# Reviewing a minibinder against a phosphoglycerate mutase family protein

## The starting design and how it sat

The starting design was a 71-residue minibinder that laid three strands and a loop against a mostly helical patch of a phosphoglycerate mutase family protein. Every structure and binding outcome here was predicted by computer, and none was measured.

Target sequence: MKNIITIQHTQSVHHTNGMIGAWTDWELTALGKQQAFNIGEALRKEVADQHYVMYASDLLRTRQTADIVASSLEIVPIYKKELRELNLGSATGKSVEWLHKNQVKQDMRTSSLDYKLLPDAESKRDLYDRLLPFLHEMQNSREENIIIVSHGGTLSMLFYMWHNHDINNLENTEFRGLPGGVSVLNENDKGVRIIRKLNDLSYLSYPVK

Starting binder: MKFDVSPYEDNGNVYVFIMSYENGKIKGAKLFLISLEKKKEIEKKYKKYKVDNSYDIDEEEYKELIKFLKK

Predicted complex (target, then binder):
């Protein structure tokens, strides 16, 4: 039995300046920090007495989101490089506009799983492969209550992998979220995997004093 | 105790978000709705304390900031 809460990191500087996130180590904006605090306070009320283990991507924007949420929950994140966003290689430090002008044209003969935006970028298959060990660790852990703080592309892949073991159907599936989206997933006593919330943005609300 | 001060604009409003830290742990937060003029004054006053996109100040400076924000 598993209870999984996922958090897509909150607003980061690259969301406001036309730049690529990927493995460029952007920090949260001021709004992003406030959003993470709101998520943490809301989750503290929802999870109450339950103990949760938190895994987070080690990129700055996810570390900051995780640290802020973890402070409200009185836990300490475990950082995992496996939870990083898709690596875009030579696009690191570049703008979205640069990427659009320089990305490799997708070859119709190449599966979308193996397509790379740049020769040194990760494909979806590469992302799938680096996430497999994390999923196995999480599935085999004694911990039933889990929080994952990560990125849009990686969380979409994790949702897919959690509910479907056939990588060949990945090409037709995406669970697109927004910064600060919270998802809640379960595995019940019968092994049924349930989505209870998907990319819920209601956690971002914060009353002004 | 240390304080991270983050002024920003969002959806036509101007804010300052302040997190407090003790021994590397977040201890609390406050949010103020402010004027654009107050945002500029904060940015000018704490320029030397800038770390990335926020300002790291001590408790004495925080007490002065709170008085300024409550005016």
């Amino acid at each position: 039995m598993k209870n999984i809460i996922t958090i897509q990191h909150t607003q980061s500087v690259h969301h406001t300046n036309g730049m690529i996130g990927a493995w460029t180590d952007w920090e949260l904006t001021a709004l992003g920090k406030q959003q993470a605090f709101n998520i943490g306070e809301a989750l503290r009320k929802e999870v109450a007495d339950q103990h949760y283990v938190m895994y987070a991507s080690d990129l700055l924007r996810t570390r900051q989101t995780a640290d802020i949420v973890a402070s409200s929950l009185e836990i300490v994140p475990i950082y995992k490089k496996e939870l990083r966003e898709l690596n875009l290689g030579s696009a690191t430090g570049k703008s979205v506009e640069w990427l659009h002008k320089n990305q490799v044209k997708q070859d119709m003969r190449t599966s979308s799983l193996d397509y790379k935006l740049l020769p040194d970028a990760e494909s979806k298959r590469d992302l799938y492969d680096r996430l497999l060990p994390f999923l196995h660790e999480m599935q085999n852990s004694r911990e039933e209550n889990i929080i994952i703080v990560s990125h849009g592309g990686t969380l979409s892949m994790l949702f897919y992998m959690w509910h479907n073991h056939d990588i060949n159907n990945l090409e037709n599936t995406e669970f697109r979220g927004l910064p600060g989206g919270v998802s809640v997933l379960n595995e019940n006593d019968k092994g049924v995997r349930i989505i209870r919330k998907l990319n819920d943005l209601s956690y971002l609300s914060y009353p002004v004093k | 105790m240390k304080f991270d001060v983050s002024p920003y604009e969002d959806n036509g409003n101007v804010y300052v978000f302040i997190m407090s830290y003790e021994n590397g742990k977040i201890k609390g937060a406050k949010l103020f709705l402010i004027s654009l003029e107050k945002k500029k004054e904060i940015e000018k006053k704490y320029k030397k304390y800038k770390v990335d996109n926020s300002y790291d100040i001590d408790e004495e400076e925080y007490k002065e900031l709170i008085k300024f924000l409550k005016k």

On the binder's first strand, D4 formed a salt bridge with target K33, while S6, Y8 and D10 covered target A30 and L31. On the second, F17 lay against target K33, Q34 and F37, with M19 reaching K33 and I68. The third strand contributed I26, A29 and its own L31, and loop residues D52 and N53 met target E27.

Substitutions always refer to the binder. Each mutant was built on and compared with the reference, the best design up to that point.

## The strands facing the target's helices

The first mutant was I26->M + S54->R. I26 had rested on target I68 and S71, with a backbone hydrogen bond to S71, while S54 only grazed target K33. The pair ranked far worse, and no reliable binding pose emerged. A flexible methionine may have fitted less snugly, or the arginine may have been repelled by K33.

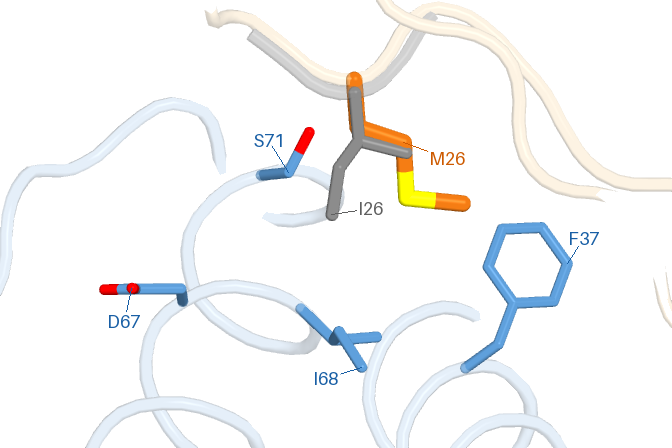
I26->M overlaid on the earlier pose near target F37, D67, I68 and S71, with the old side chain gray, the new one orange and target residues blue. Each close-up shows one of several predicted models, with close polar atoms joined by dashes; the text goes by what most predictions agree on, which may be fewer bonds.

A29->W + L31->W changed third-strand residues that had touched target F37 and Q34, respectively. This mutant was predicted to bind much more weakly and could not be placed with confidence. Two large indole rings were probably more than the space between sheet and helix could hold.

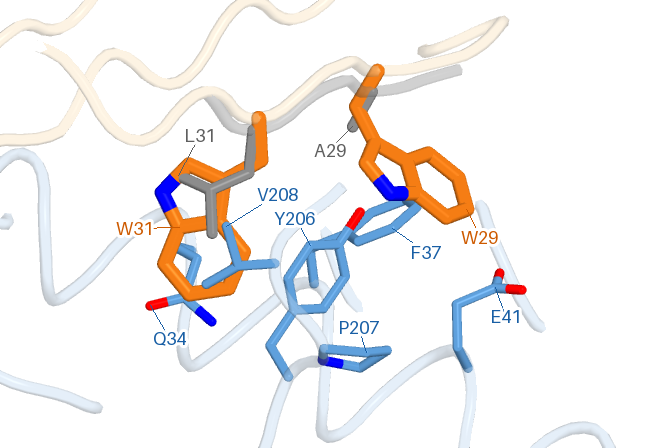
A29->W and L31->W overlaid on the earlier pose, with target Q34, F37, E41 and V208.

In S6->M + F17->V, the serine had sat against target A30 and the phenylalanine had spanned target K33, Q34 and F37. The result was far inferior by the score, with an uncertain pose. Valine lacks the reach of an aromatic ring, and methionine may have crowded the close approach to A30.

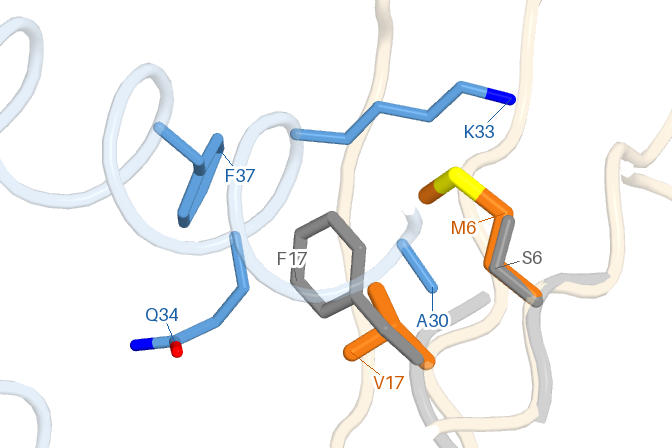
S6->M and F17->V on the earlier pose, beside target A30, K33, Q34 and F37.

Y15->N + F17->Y altered that same central phenylalanine and a tyrosine that had brushed target V208. It was predicted to impair binding severely, leaving no dependable pose. The added hydroxyl may have lacked room or a partner, though losing Y15 could also have unsettled the binder's sheet.

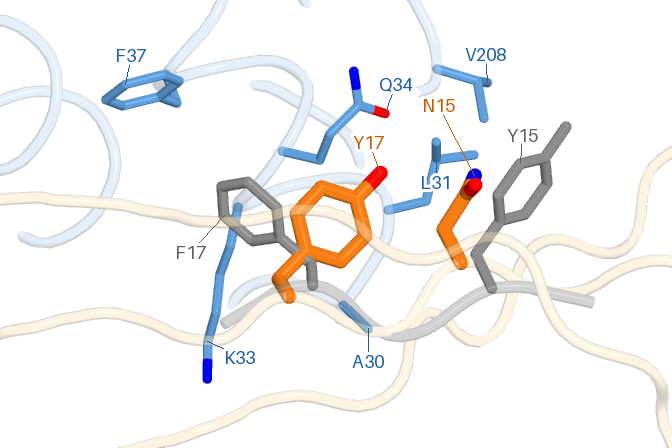
Y15->N and F17->Y on the earlier pose, with target K33, Q34, F37 and V208.

## The loop at target E27 and the neighboring strands

D10->H + D52->S replaced one aspartate lying on target L31 and another pressed close to target E27. The mutant was predicted to bind much more tightly and became the reference.

H10 still lay on target L31, and S52 now hydrogen-bonded to E27. The backbone hydrogen bonds from I26 to target S71 and from N53 to target E27 were lost. Relief of repulsion between two acids was a likely reason for the gain, although histidine may also have suited the leucine surface better than aspartate.

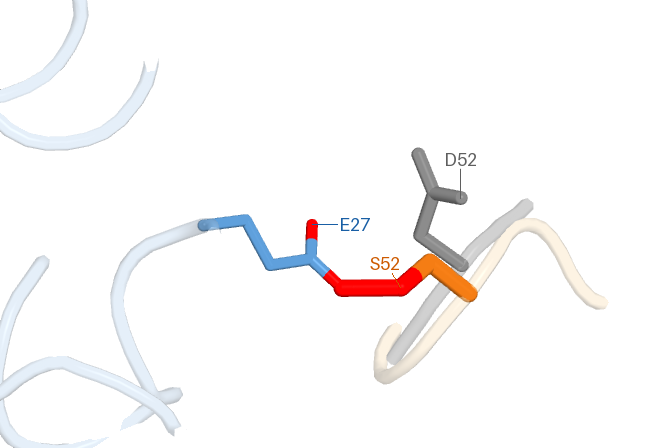
D52->S beside target E27.

A29->G + S52->G removed a methyl group resting on target F37 and the hydroxyl bonded to target E27. The changes were predicted to be tolerated, ranking about level, and the reference stayed. Both glycines made only glancing contact, while N53 recovered its backbone bond to E27 and settled against target E27 and T29. This suggested that the serine's hydrogen bond was replaceable, provided the acid did not return.

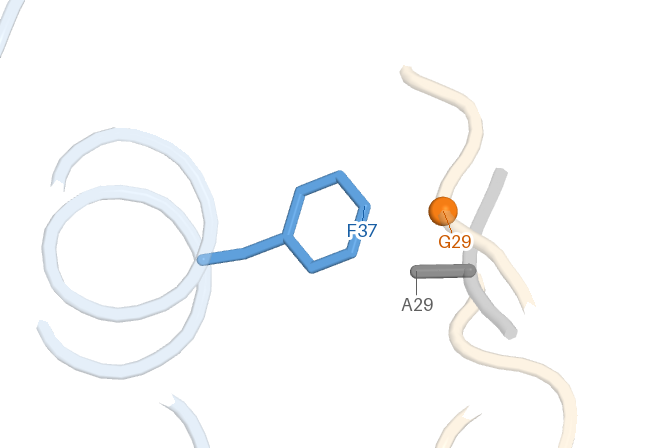
A29->G next to target F37.

Next came P7->E + I26->Y + A29->P + S52->L. The original residues had, in order, skimmed target A30, covered I68 and S71, touched F37 and bonded to E27. This combination ranked worse.

The binder adopted a different pose. Y26 lay along target L60, R63, Q64 and D67, hydrogen-bonding to D67. P29 also met D67, L52 moved to target A30 and L31, and E7 had no lasting contact. Proline, which lacks a backbone NH, may have distorted the strand, but any of the four could have contributed.

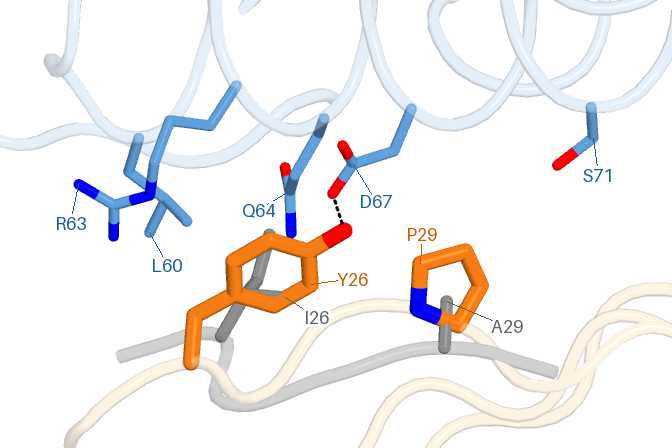
I26->Y and A29->P, with the old binder laid onto the new pose near target L60, R63, Q64, D67 and S71.

I26->L + S52->A exchanged the residue on target I68 and S71 for its isomer and removed the hydroxyl bonded to target E27. It was inferior by the score. L26 kept both neighbors and regained the backbone bond to S71, A52 touched E27, and hydrogen bonds appeared from N53 to target E27 and from S54 to target K33. These contacts did not explain the decline, though isoleucine's branching generally suits a strand better than leucine's.

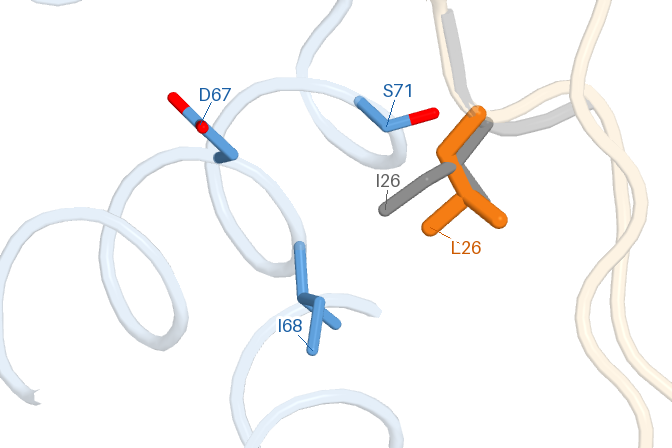
I26->L with target D67, I68 and S71.

In S6->A + N53->T, the serine had contacted target A30 and the asparagine had hydrogen-bonded to the backbone of target L28. Predicted binding was weaker. Yet A6 and T53 preserved those contacts, T53 added a backbone bond to target E27, and I26 and S54 gained bonds to target S71 and K33. The cause was unclear, and extra hydrogen bonds were evidently no guarantee of a better rank.

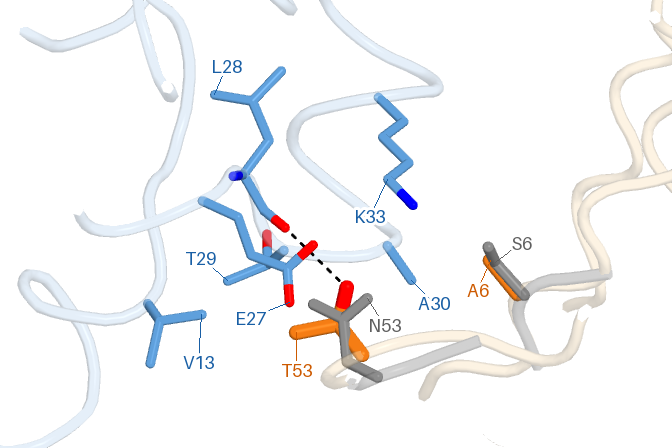
S6->A and N53->T among target V13, E27, L28, T29, A30 and K33.

## Around target Q34 and the L28 backbone

Y8->H + F17->Q + L31->N + S52->M reached across the interface. Y8 had covered target A30 and L31 and hydrogen-bonded to Q34, and F17 had spanned K33, Q34 and F37. Binder L31 had touched target Q34 and V208, and S52 had bonded to E27. The set was predicted to be highly damaging, and no convincing pose was found. Making three packing residues smaller and more polar probably stripped away much of the hydrophobic contact.

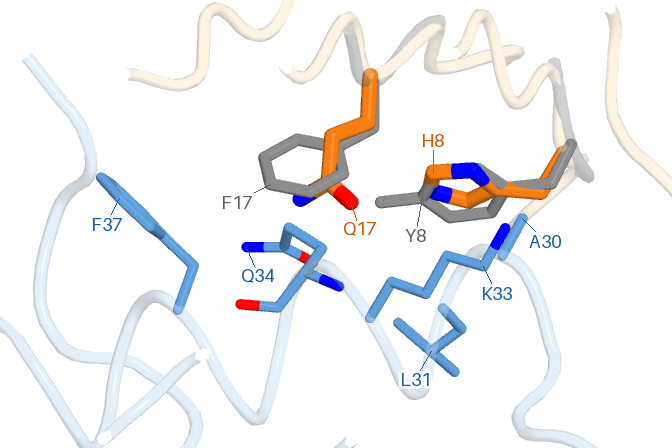
Y8->H and F17->Q overlaid on the earlier pose, with target A30, L31, K33, Q34 and F37.

L31->M + N53->L changed the leucine on target Q34 and V208 and the asparagine bonded to the target's L28 backbone. The mutant ranked worse. M31 retained only Q34, and L53 leaned on target E27 without the bond to L28, which a leucine side chain cannot make. Either loss could have mattered.

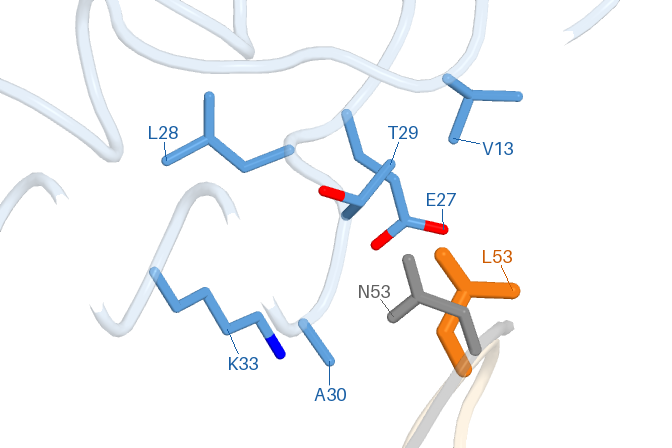
N53->L near target V13, E27, L28, T29, A30 and K33.

Y8->F + S52->R + N53->K + S54->Q took the hydroxyl from the tyrosine bonded to target Q34 and rewrote the loop that had met target E27, L28 and K33. It was predicted to bind far more weakly, with no trustworthy pose. Although positive charge might seem to complement E27, the long side chains may have crowded the loop or placed like charge near K33.

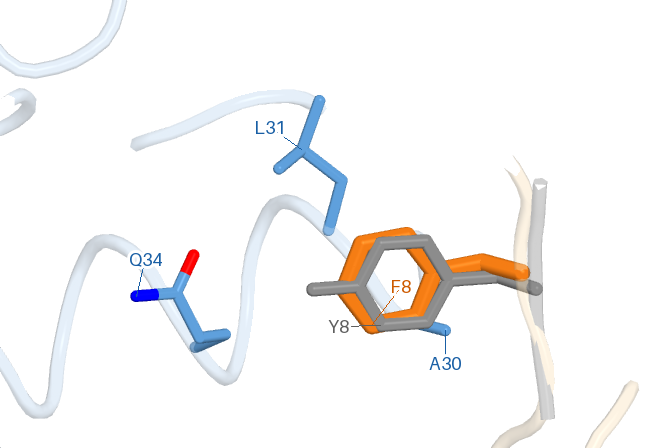
Y8->F beside target A30, L31 and Q34.

## The sheet over target L31, F37 and I68

In N11->E + M19->L + A29->G + F68->L, M19 had touched target K33 and I68, and A29 had touched target F37. Binder N11 and F68 had no steady contact with the target. These substitutions were predicted to improve binding, and all four were carried into the new reference.

L19 contacted only I68, G29 scarcely reached F37, and E11 and L68 stayed off the interface. I26 picked up target D67, while Y8 lost its hydrogen bond to target Q34. Smaller side chains at 19 and 29 may have let the sheet settle differently, but effects on the binder's own fold were equally possible.

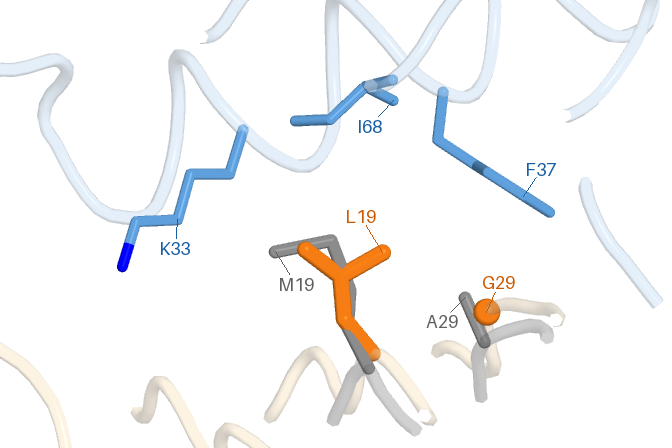
M19->L and A29->G facing target K33, F37 and I68.

Y8->N + H10->F altered the two rings lying on target L31, of which Y8 also covered target A30. The pair ranked much worse and gave no reliable pose. Asparagine probably left that nonpolar patch poorly covered, and a phenylalanine further along the strand may have been unable to compensate.

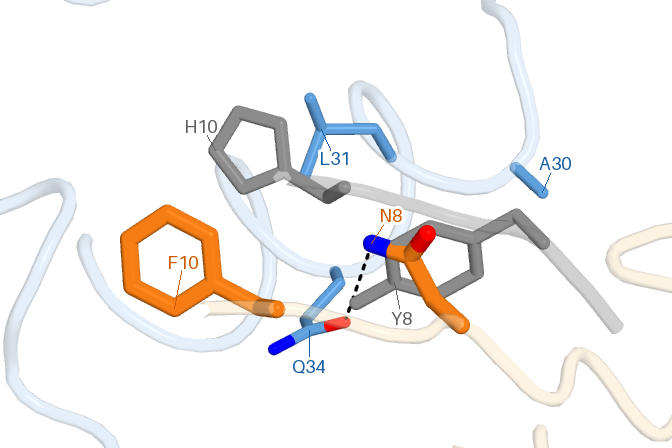
Y8->N and H10->F with target A30, L31 and Q34.

D4->N + F17->Y + G29->M + L31->Y changed the salt-bridge partner of target K33, the ring across target K33, Q34 and F37, the glycine near F37 and the leucine on Q34. The mutant was far inferior by the score, and its placement was uncertain. It combined a lost charge pair with added bulk at three neighboring sites, and either could have been responsible.

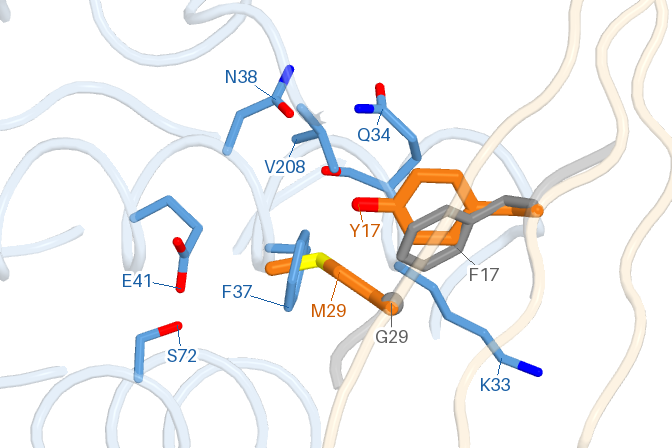
F17->Y and G29->M on the earlier pose, with target K33, Q34, F37, N38, E41 and S72.

L19->F + S52->G replaced the leucine on target I68 and the serine bonded to target E27. It was predicted to impair binding greatly. F19 reached target K33 and F37 as well as I68, G52 hardly met E27, and N53 and S54 gained hydrogen bonds to target E27 and K33. Because G52 had been tolerated earlier alongside G29, suspicion fell mainly on the phenylalanine, which may have overfilled the space beside F17.

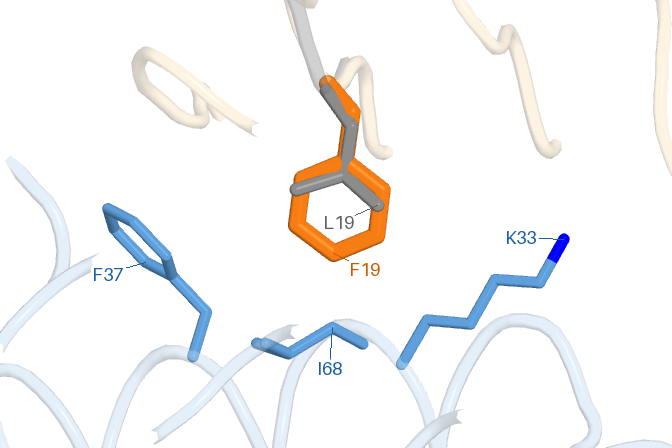
L19->F against target K33, F37 and I68.

## The first strand and target K33

D4->E + L33->E lengthened the acid paired with target K33 and changed a binder leucine that had no steady target contact. The mutant was predicted to be advantageous and took over as the reference. E4 kept the salt bridge and now also lay against the lysine, while E33 remained off the interface. The extra methylene plausibly improved the fit, though an indirect effect of E33 could not be excluded.

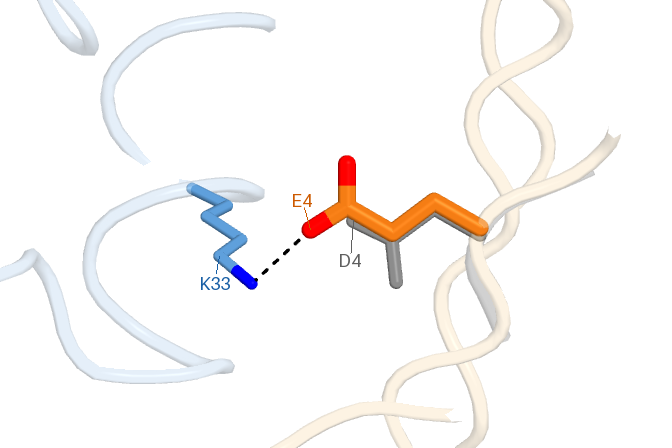
D4->E beside target K33.

E4->Y + H10->L + G29->M + S52->K changed the residues that had paired with target K33, lain on target L31, grazed F37 and bonded to E27. It ranked far worse, without a credible pose. Losing the salt bridge and crowding positions 29 and 52 were all plausible causes.

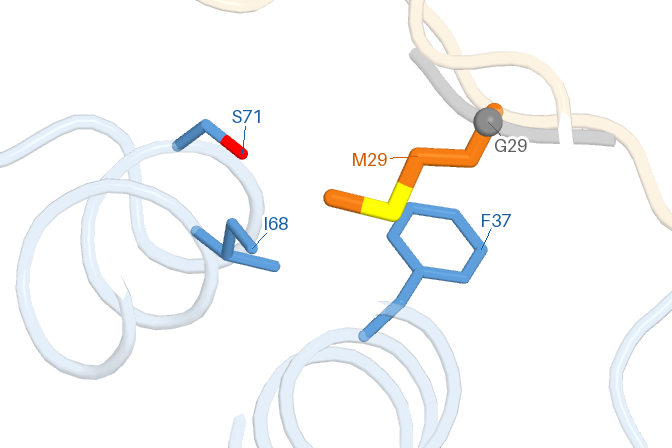
G29->M overlaid on the earlier pose, near target F37, I68 and S71.

## The resulting interface

The best design overall combined D4->E + D10->H + N11->E + M19->L + A29->G + L33->E + D52->S + F68->L. It ranked far better than the starting design, and its interface was predicted with confidence.

Final binder: MKFEVSPYEHEGNVYVFILSYENGKIKGGKLFEISLEKKKEIEKKYKKYKVSNSYDIDEEEYKELIKLLKK

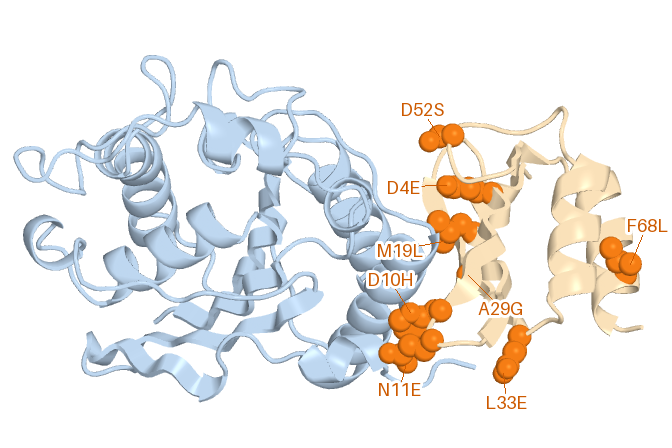
The whole final complex, with the target pale blue, the binder pale orange and side chains that differ from the start as orange spheres.

## What this target wants

The predictions favored a close-fitting hydrophobic center. Binder F17 spanned target K33, Q34 and F37, Y8 covered target A30 and L31, and every mutant altering either aromatic ranked far worse. Around them, the preferred residues were leucine at 19 on target I68, isoleucine at 26 on target D67, I68 and S71, and leucine at 31 on target Q34. Small residues suited position 6, facing target A30, and position 29, facing F37.

At the edges, the predictions favored an acid at 4 for target K33, with glutamate in the best design, and histidine at 10 on target L31. The loop did best with a small, uncharged residue at 52 beside target E27 and asparagine at 53, which in the final model hydrogen-bonded to target K33 and the L28 backbone.

The features to avoid were an acid facing target E27, long basic residues in that loop, bulky side chains at 19, 29 or 31, and polar replacements for the central aromatics. Every mutant carried several substitutions, so these preferences remain inferences about combinations, and added contacts alone were a poor guide to predicted binding.